The target was the copper chaperone PCu(A)C from Saccharobesus litoralis.

Target sequence: MKNKETNLKSLFLYPLLKAFGCCLALVSSLAWANLTFENAHVRLLPPNVKNTAAFVSITNTGQEGICLVKAWGDKSQTVEFHDHIMQNDMMKMVHVPRVHIAAGETVTLQSGSLHLMLLNLTEKLKLGDSVTFTLEDDTEKRYTFSATVEKVQSSVSHGHKHHHH

Starting binder: EDKLDKFIEEIVDLLKKKGFKESDIQEFIQFFLDNYFKNYSDESFEKFIKFLESKNGKVSKKELKEAFKKYFQ

Every structure and outcome here was computed, and none was measured in an assay.

We began with I8A+K38Q. The binder's Ile8, in helix 1, rested on the target's Pro46, while Lys38, in a loop, grazed the target's Ser155. Here's what the pair did to predicted affinity: it left it about the same, so the starting design remained the current lead. Ala8 still reached Pro46, and new backbone hydrogen bonds with the target's Asn48 and Ser155 may have offset packing lost along helix 1.

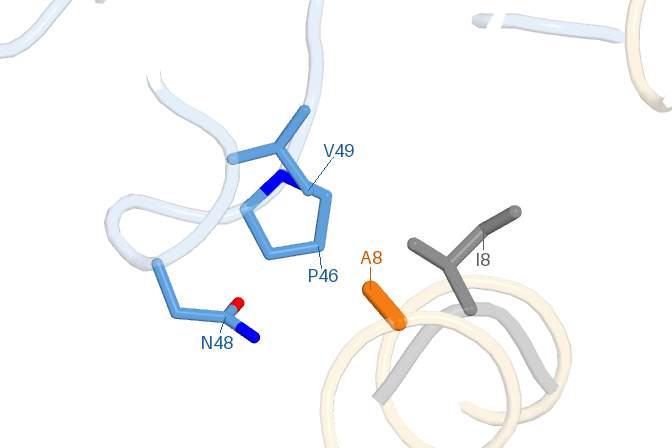
I8A beside the target's Pro46, Asn48 and Val49, with the old side chain gray, the new orange and target residues blue. Throughout, dashed lines are the polar contacts of just the one model drawn; a bond that most other predictions lack is treated as absent in the text.

Next came Q30K+D42H. Gln30, in helix 2, hydrogen-bonded to the target's Arg43 and Asn51 backbone and lay against Thr52, Met93 and Met117; Asp42 had no steady contact. The modelled complex was likely far looser than with the current lead, and no reliable pose emerged. A positive lysine beside Arg43 is the plausible culprit, though His42 could have contributed.

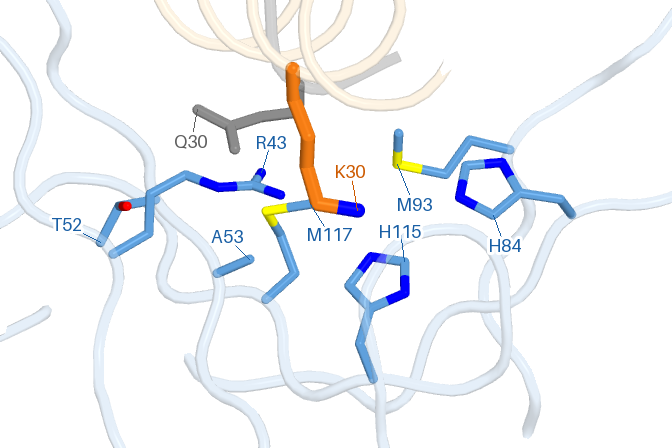
Q30K overlaid on the earlier pose, near the target's Arg43, Met93 and Met117.

In L33E+Y40V, Leu33 of helix 2 had leaned on the target's Arg43 and Leu45, while the loop residue Tyr40 made no lasting contact. Predicted binding was diminished, and the model could not place the binder confidently. Perhaps glutamate's charge suited this greasy spot poorly, even with an arginine nearby.

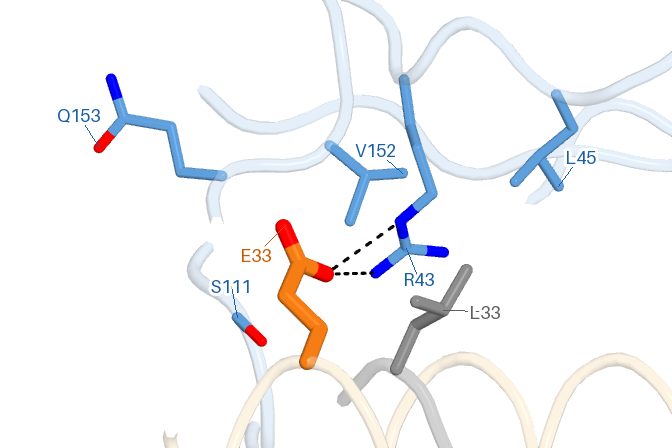
L33E near the target's Arg43 and Leu45.

L33K+Y40W replaced the same leucine and tyrosine. The model indicated severely impaired binding, again without a trustworthy pose. Charges of both signs had now fared poorly, suggesting that position 33 needs a hydrophobic side chain, although both steps also removed Tyr40.

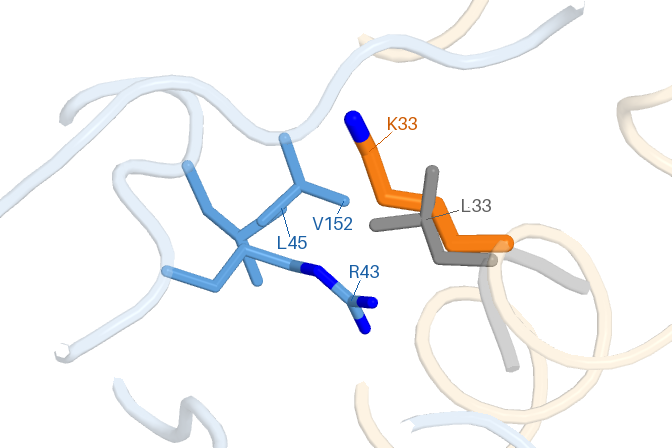
L33K near the target's Arg43, Leu45 and Val152.

Then came L4I+E9L+E22N. In helix 1, Leu4 touched the target's Val152 and Glu9 its Pro46; Glu22, in helix 2, brushed its Asn48 and Lys50. These substitutions left predicted binding roughly as it was and were not kept. Contacts thinned at all three positions, but the binder's Gln26 gained a hydrogen bond to the target's Asn51, possibly compensating.

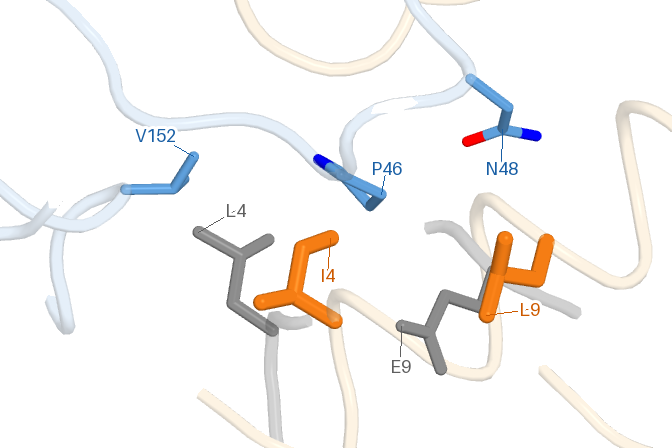
E9L and L4I with the target's Pro46, Asn48 and Val152.

D13E+Y36F changed Asp13 in helix 1 and Tyr36 in helix 2, neither in steady contact with the target. The predicted affinity exceeded that of the current lead, and this variant took over. The longer Glu13 just reached the target's Asn48, which the binder's Glu9 now also engaged, while Phe36 stayed off the interface. A better-seated helix 1 is one possible explanation.

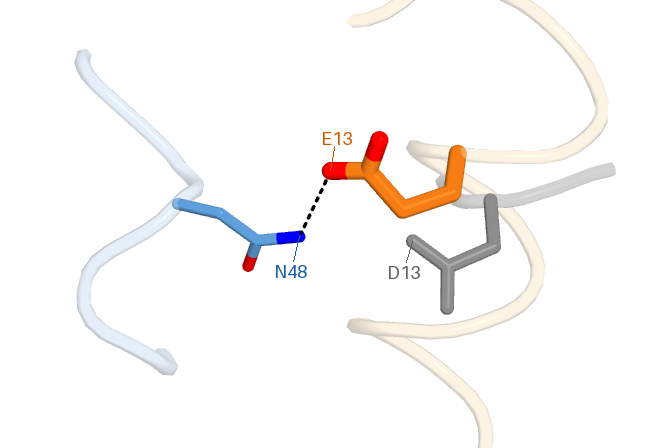
D13E beside the target's Asn48.

E13K+Q30L altered that glutamate by Asn48, along with Gln30, which still bonded to the target's Arg43 and met Met93 and Met117. This lowered the predicted affinity. Leu30 kept the methionine contacts but could not hydrogen-bond to Arg43, and the binder's Lys13 and Glu9 both let go of Asn48. Either loss might have mattered.

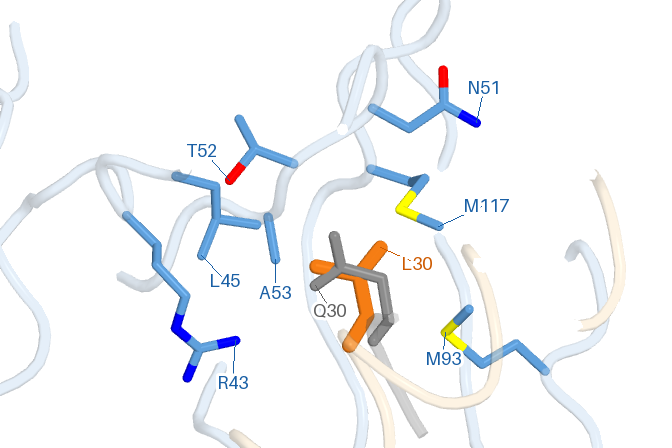
Q30L among the target's Arg43, Asn51, Met93 and Met117.

E27W+Q30D+K62W revisited Gln30. Glu27, in helix 2, had skimmed the target's Lys92 and Met93, and Lys62, in helix 4, its Met90. The complex was predicted to be much looser, with no dependable pose. Aspartate is shorter and charged, and the tryptophans may have crowded the interface. Across the lysine, leucine and aspartate variants, I would infer that position 30 favors glutamine's reach and neutral amide, though none was tested alone.

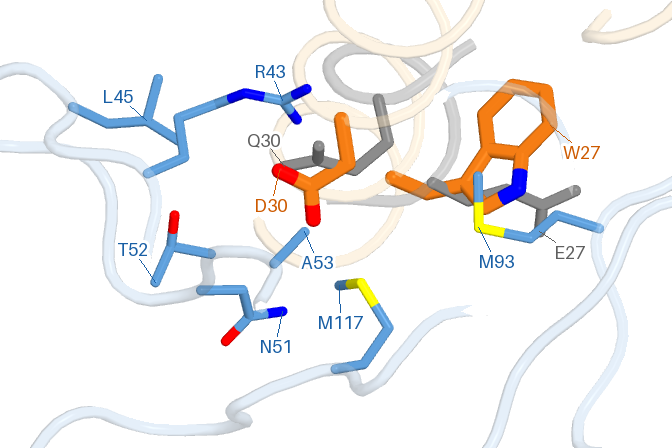
Q30D and E27W near the target's Arg43, Asn51 and Met93.

In Q26N+E27L, the same Glu27 changed with Gln26, which lay against the target's Val49 and Asn51 and hydrogen-bonded to the backbone of Lys50 and Asn51. Computed binding was sharply diminished, and the pose was uncertain. Asparagine, one carbon shorter, may have fallen short of that backbone, but losing Glu27 could also have hurt.

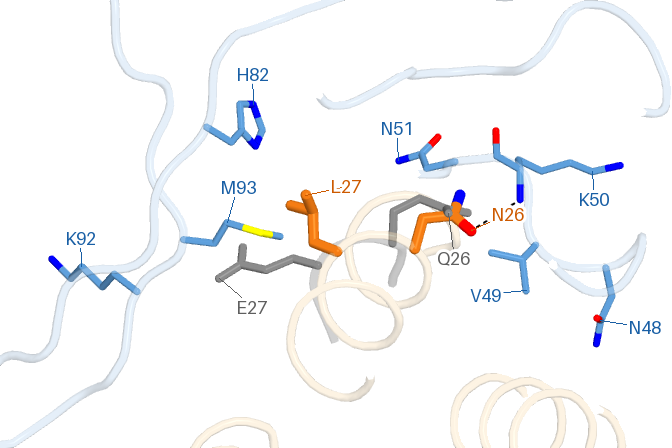
Q26N and E27L near the target's Val49, Lys50, Asn51 and Met93.

We then had N35F+K65Y. Asn35, in helix 2, had no stable contact; Lys65, in helix 4, lay on the target's Met90 and hydrogen-bonded to the Met91 backbone. The model reported improved binding, making this the current lead. Phe35 settled against the target's His84, Met91 and Gly112, while Tyr65 preserved the hydrogen bond and covered both methionines. Aromatic rings pack well against methionine, so both substitutions may have helped.

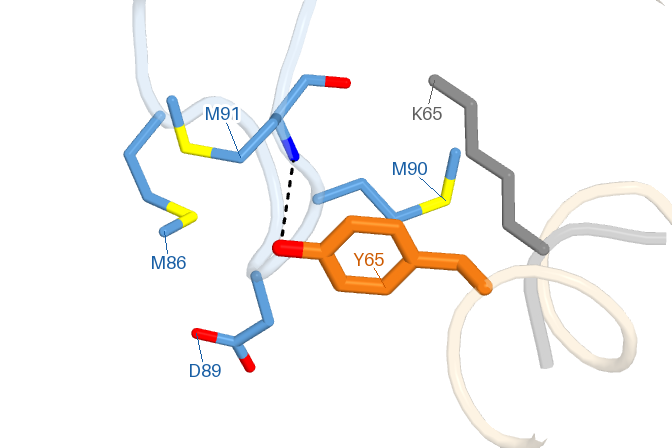
K65Y with the target's Met86, Met90 and Met91.

E22P+D34E involved Glu22, lightly touching the target's Asn48 and Lys50, and Asp34 in helix 2, which formed a salt bridge with its Arg43 and hydrogen bonds with His84 and Ser111. The pair greatly weakened predicted binding. Glu34 retained the salt bridge but lost His84, and the binder's Gln30 and Glu27 lost their bonds to the target's Arg43 and Met93. The extra length may have upset this network, or Pro22, now out of contact, may have disturbed helix 2.

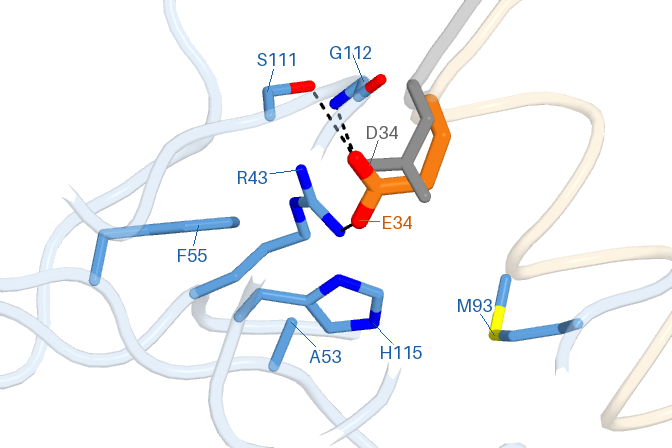
D34E near the target's Arg43, Ser111 and Gly112.

In F31I+S41T+L64V, only Phe31 of helix 2 had touched the target, at Met91; Ser41 lay in a loop and Leu64 in helix 4. The expected affinity surpassed that of the current lead, so all three were carried forward. Ile31 met both Met91 and Lys92, perhaps a snugger fit, while Thr41 and Val64 stayed clear. The credit cannot be divided among them.

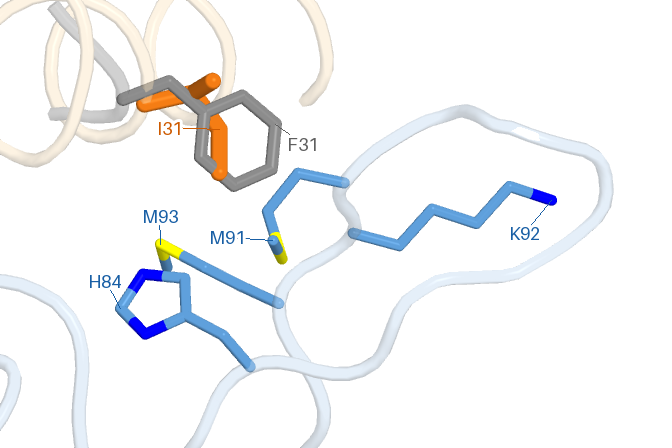
F31I beside the target's Met91 and Lys92.

F45A+Y71F changed the binder's Phe45 in helix 3 and Tyr71 in helix 4, both without steady target contacts. Together they raised the predicted affinity and were retained. Neither new residue engaged the target, so the contacts do not explain the gain.

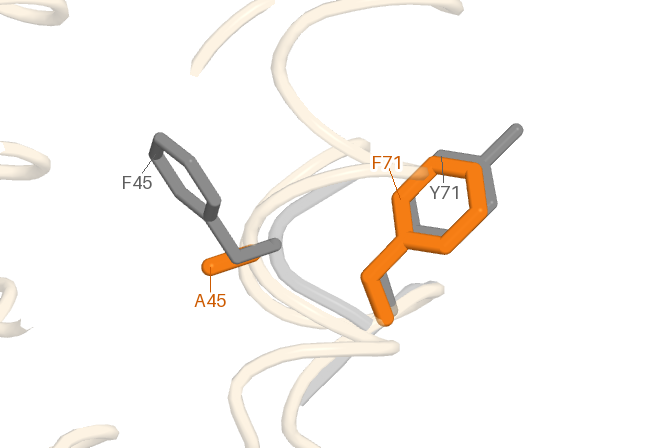
F45A and Y71F, with no target residue near enough to draw.

D2S+I25V also concerned residues off the interface, in helices 1 and 2. The modelled complex was likely about as tight as before, and the current lead stood. Ser2 and Val25 stayed out of contact, and a new hydrogen bond from the binder's Glu13 to the target's Asn48 brought no evident benefit.

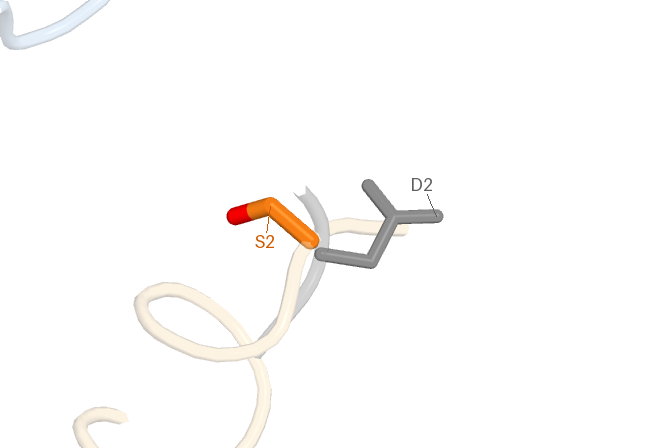
D2S, with the old binder overlaid on the new pose and no target residue close enough to show.

K3A+K38P removed lysines from helix 1 and the loop after helix 2, neither then in steady contact. Predicted binding was essentially preserved, and the pair was set aside. Neither replacement engaged the target, suggesting that these charges mattered little.

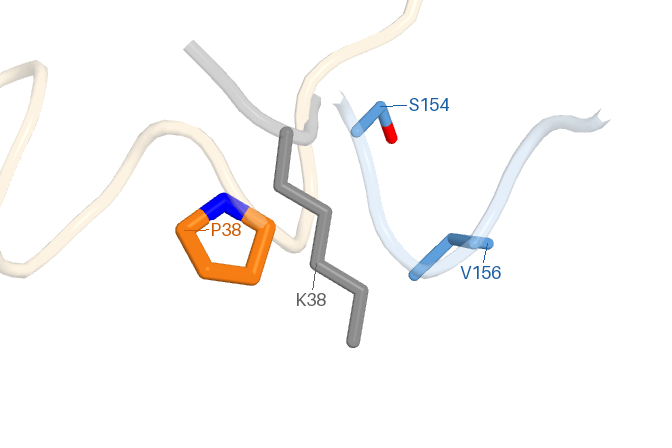
K38P near the target's Ser154 and Val156.

K38P+I49L combined that loop substitution with one at the binder's Ile49, a noncontacting residue in helix 3. The model showed practically unaltered binding, so the current lead stayed. Pro38 grazed the target's Ser155, Leu49 remained clear, and the Glu13 bond to Asn48 reappeared. Position 38 seemed tolerant, having accepted both glutamine and proline.

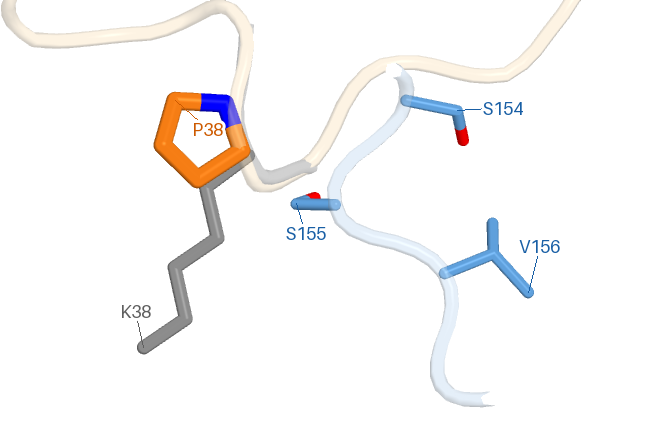
K38P near the target's Ser154, Ser155 and Val156.

I29M+F35V returned to helix 2, where Ile29 brushed the target's Leu45 and Val49, and Phe35 covered its His84, Met91 and Gly112. The substitutions weakened predicted binding. Met29 lost contact, and Val35 reached only Met91. As with the original asparagine, a small side chain probably left this patch underfilled, though Met29 may share the blame.

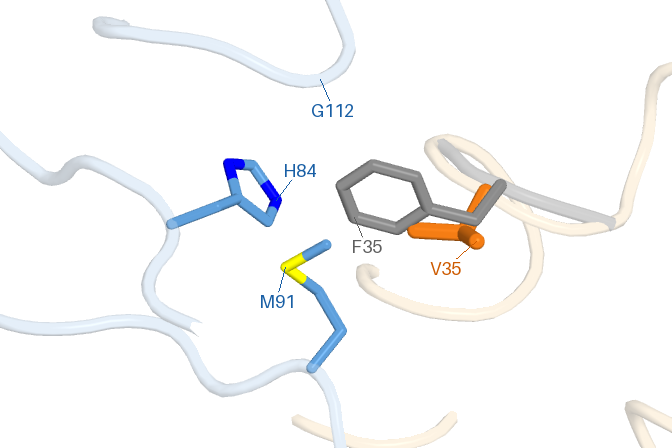
F35V with the target's His84, Met91 and Gly112.

The best design overall therefore carried D13E+F31I+N35F+Y36F+S41T+F45A+L64V+K65Y+Y71F. It was predicted to bind far better than the start, with a confidently modelled interface.

Final binder: EDKLDKFIEEIVELLKKKGFKESDIQEFIQIFLDFFFKNYTDESAEKFIKFLESKNGKVSKKEVYEAFKKFFQ

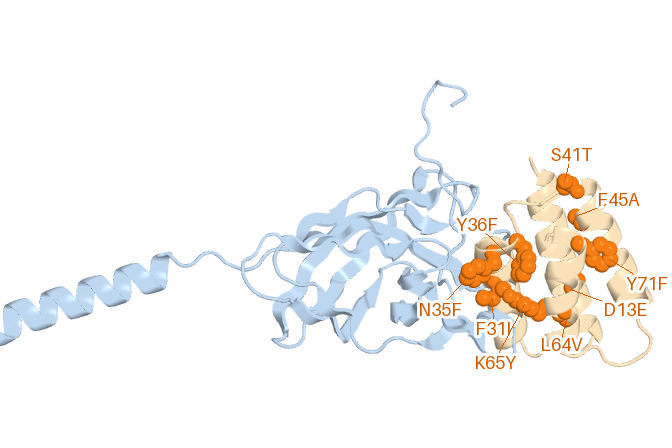
The whole final complex, with the target pale blue, the binder pale orange and side chains that differ from the start as orange spheres.

So what does this target want? The predictions favor a binder whose helix 2 carries the interface with polar side chains of matched length: Gln26 for the target's Lys50 and Asn51 backbone, Gln30 for its Arg43, and Asp34 for its Arg43, His84 and Ser111. Around these they favor hydrophobic packing, with Leu33 against the target's Arg43 and Leu45, Ile31 against its Met91 and Lys92, and aromatic Phe35 and Tyr65 over the patch formed by its His84, Met90 and Met91. Helix 1, along the target's Pro46 and Asn48, appears more forgiving, as does binder position 38.

The predictions argue against charge at binder positions 30 and 33, leucine in place of Gln30, a shorter side chain at 26 or 35, and a longer one at 34. Because substitutions always came in groups, each of these preferences remains an inference.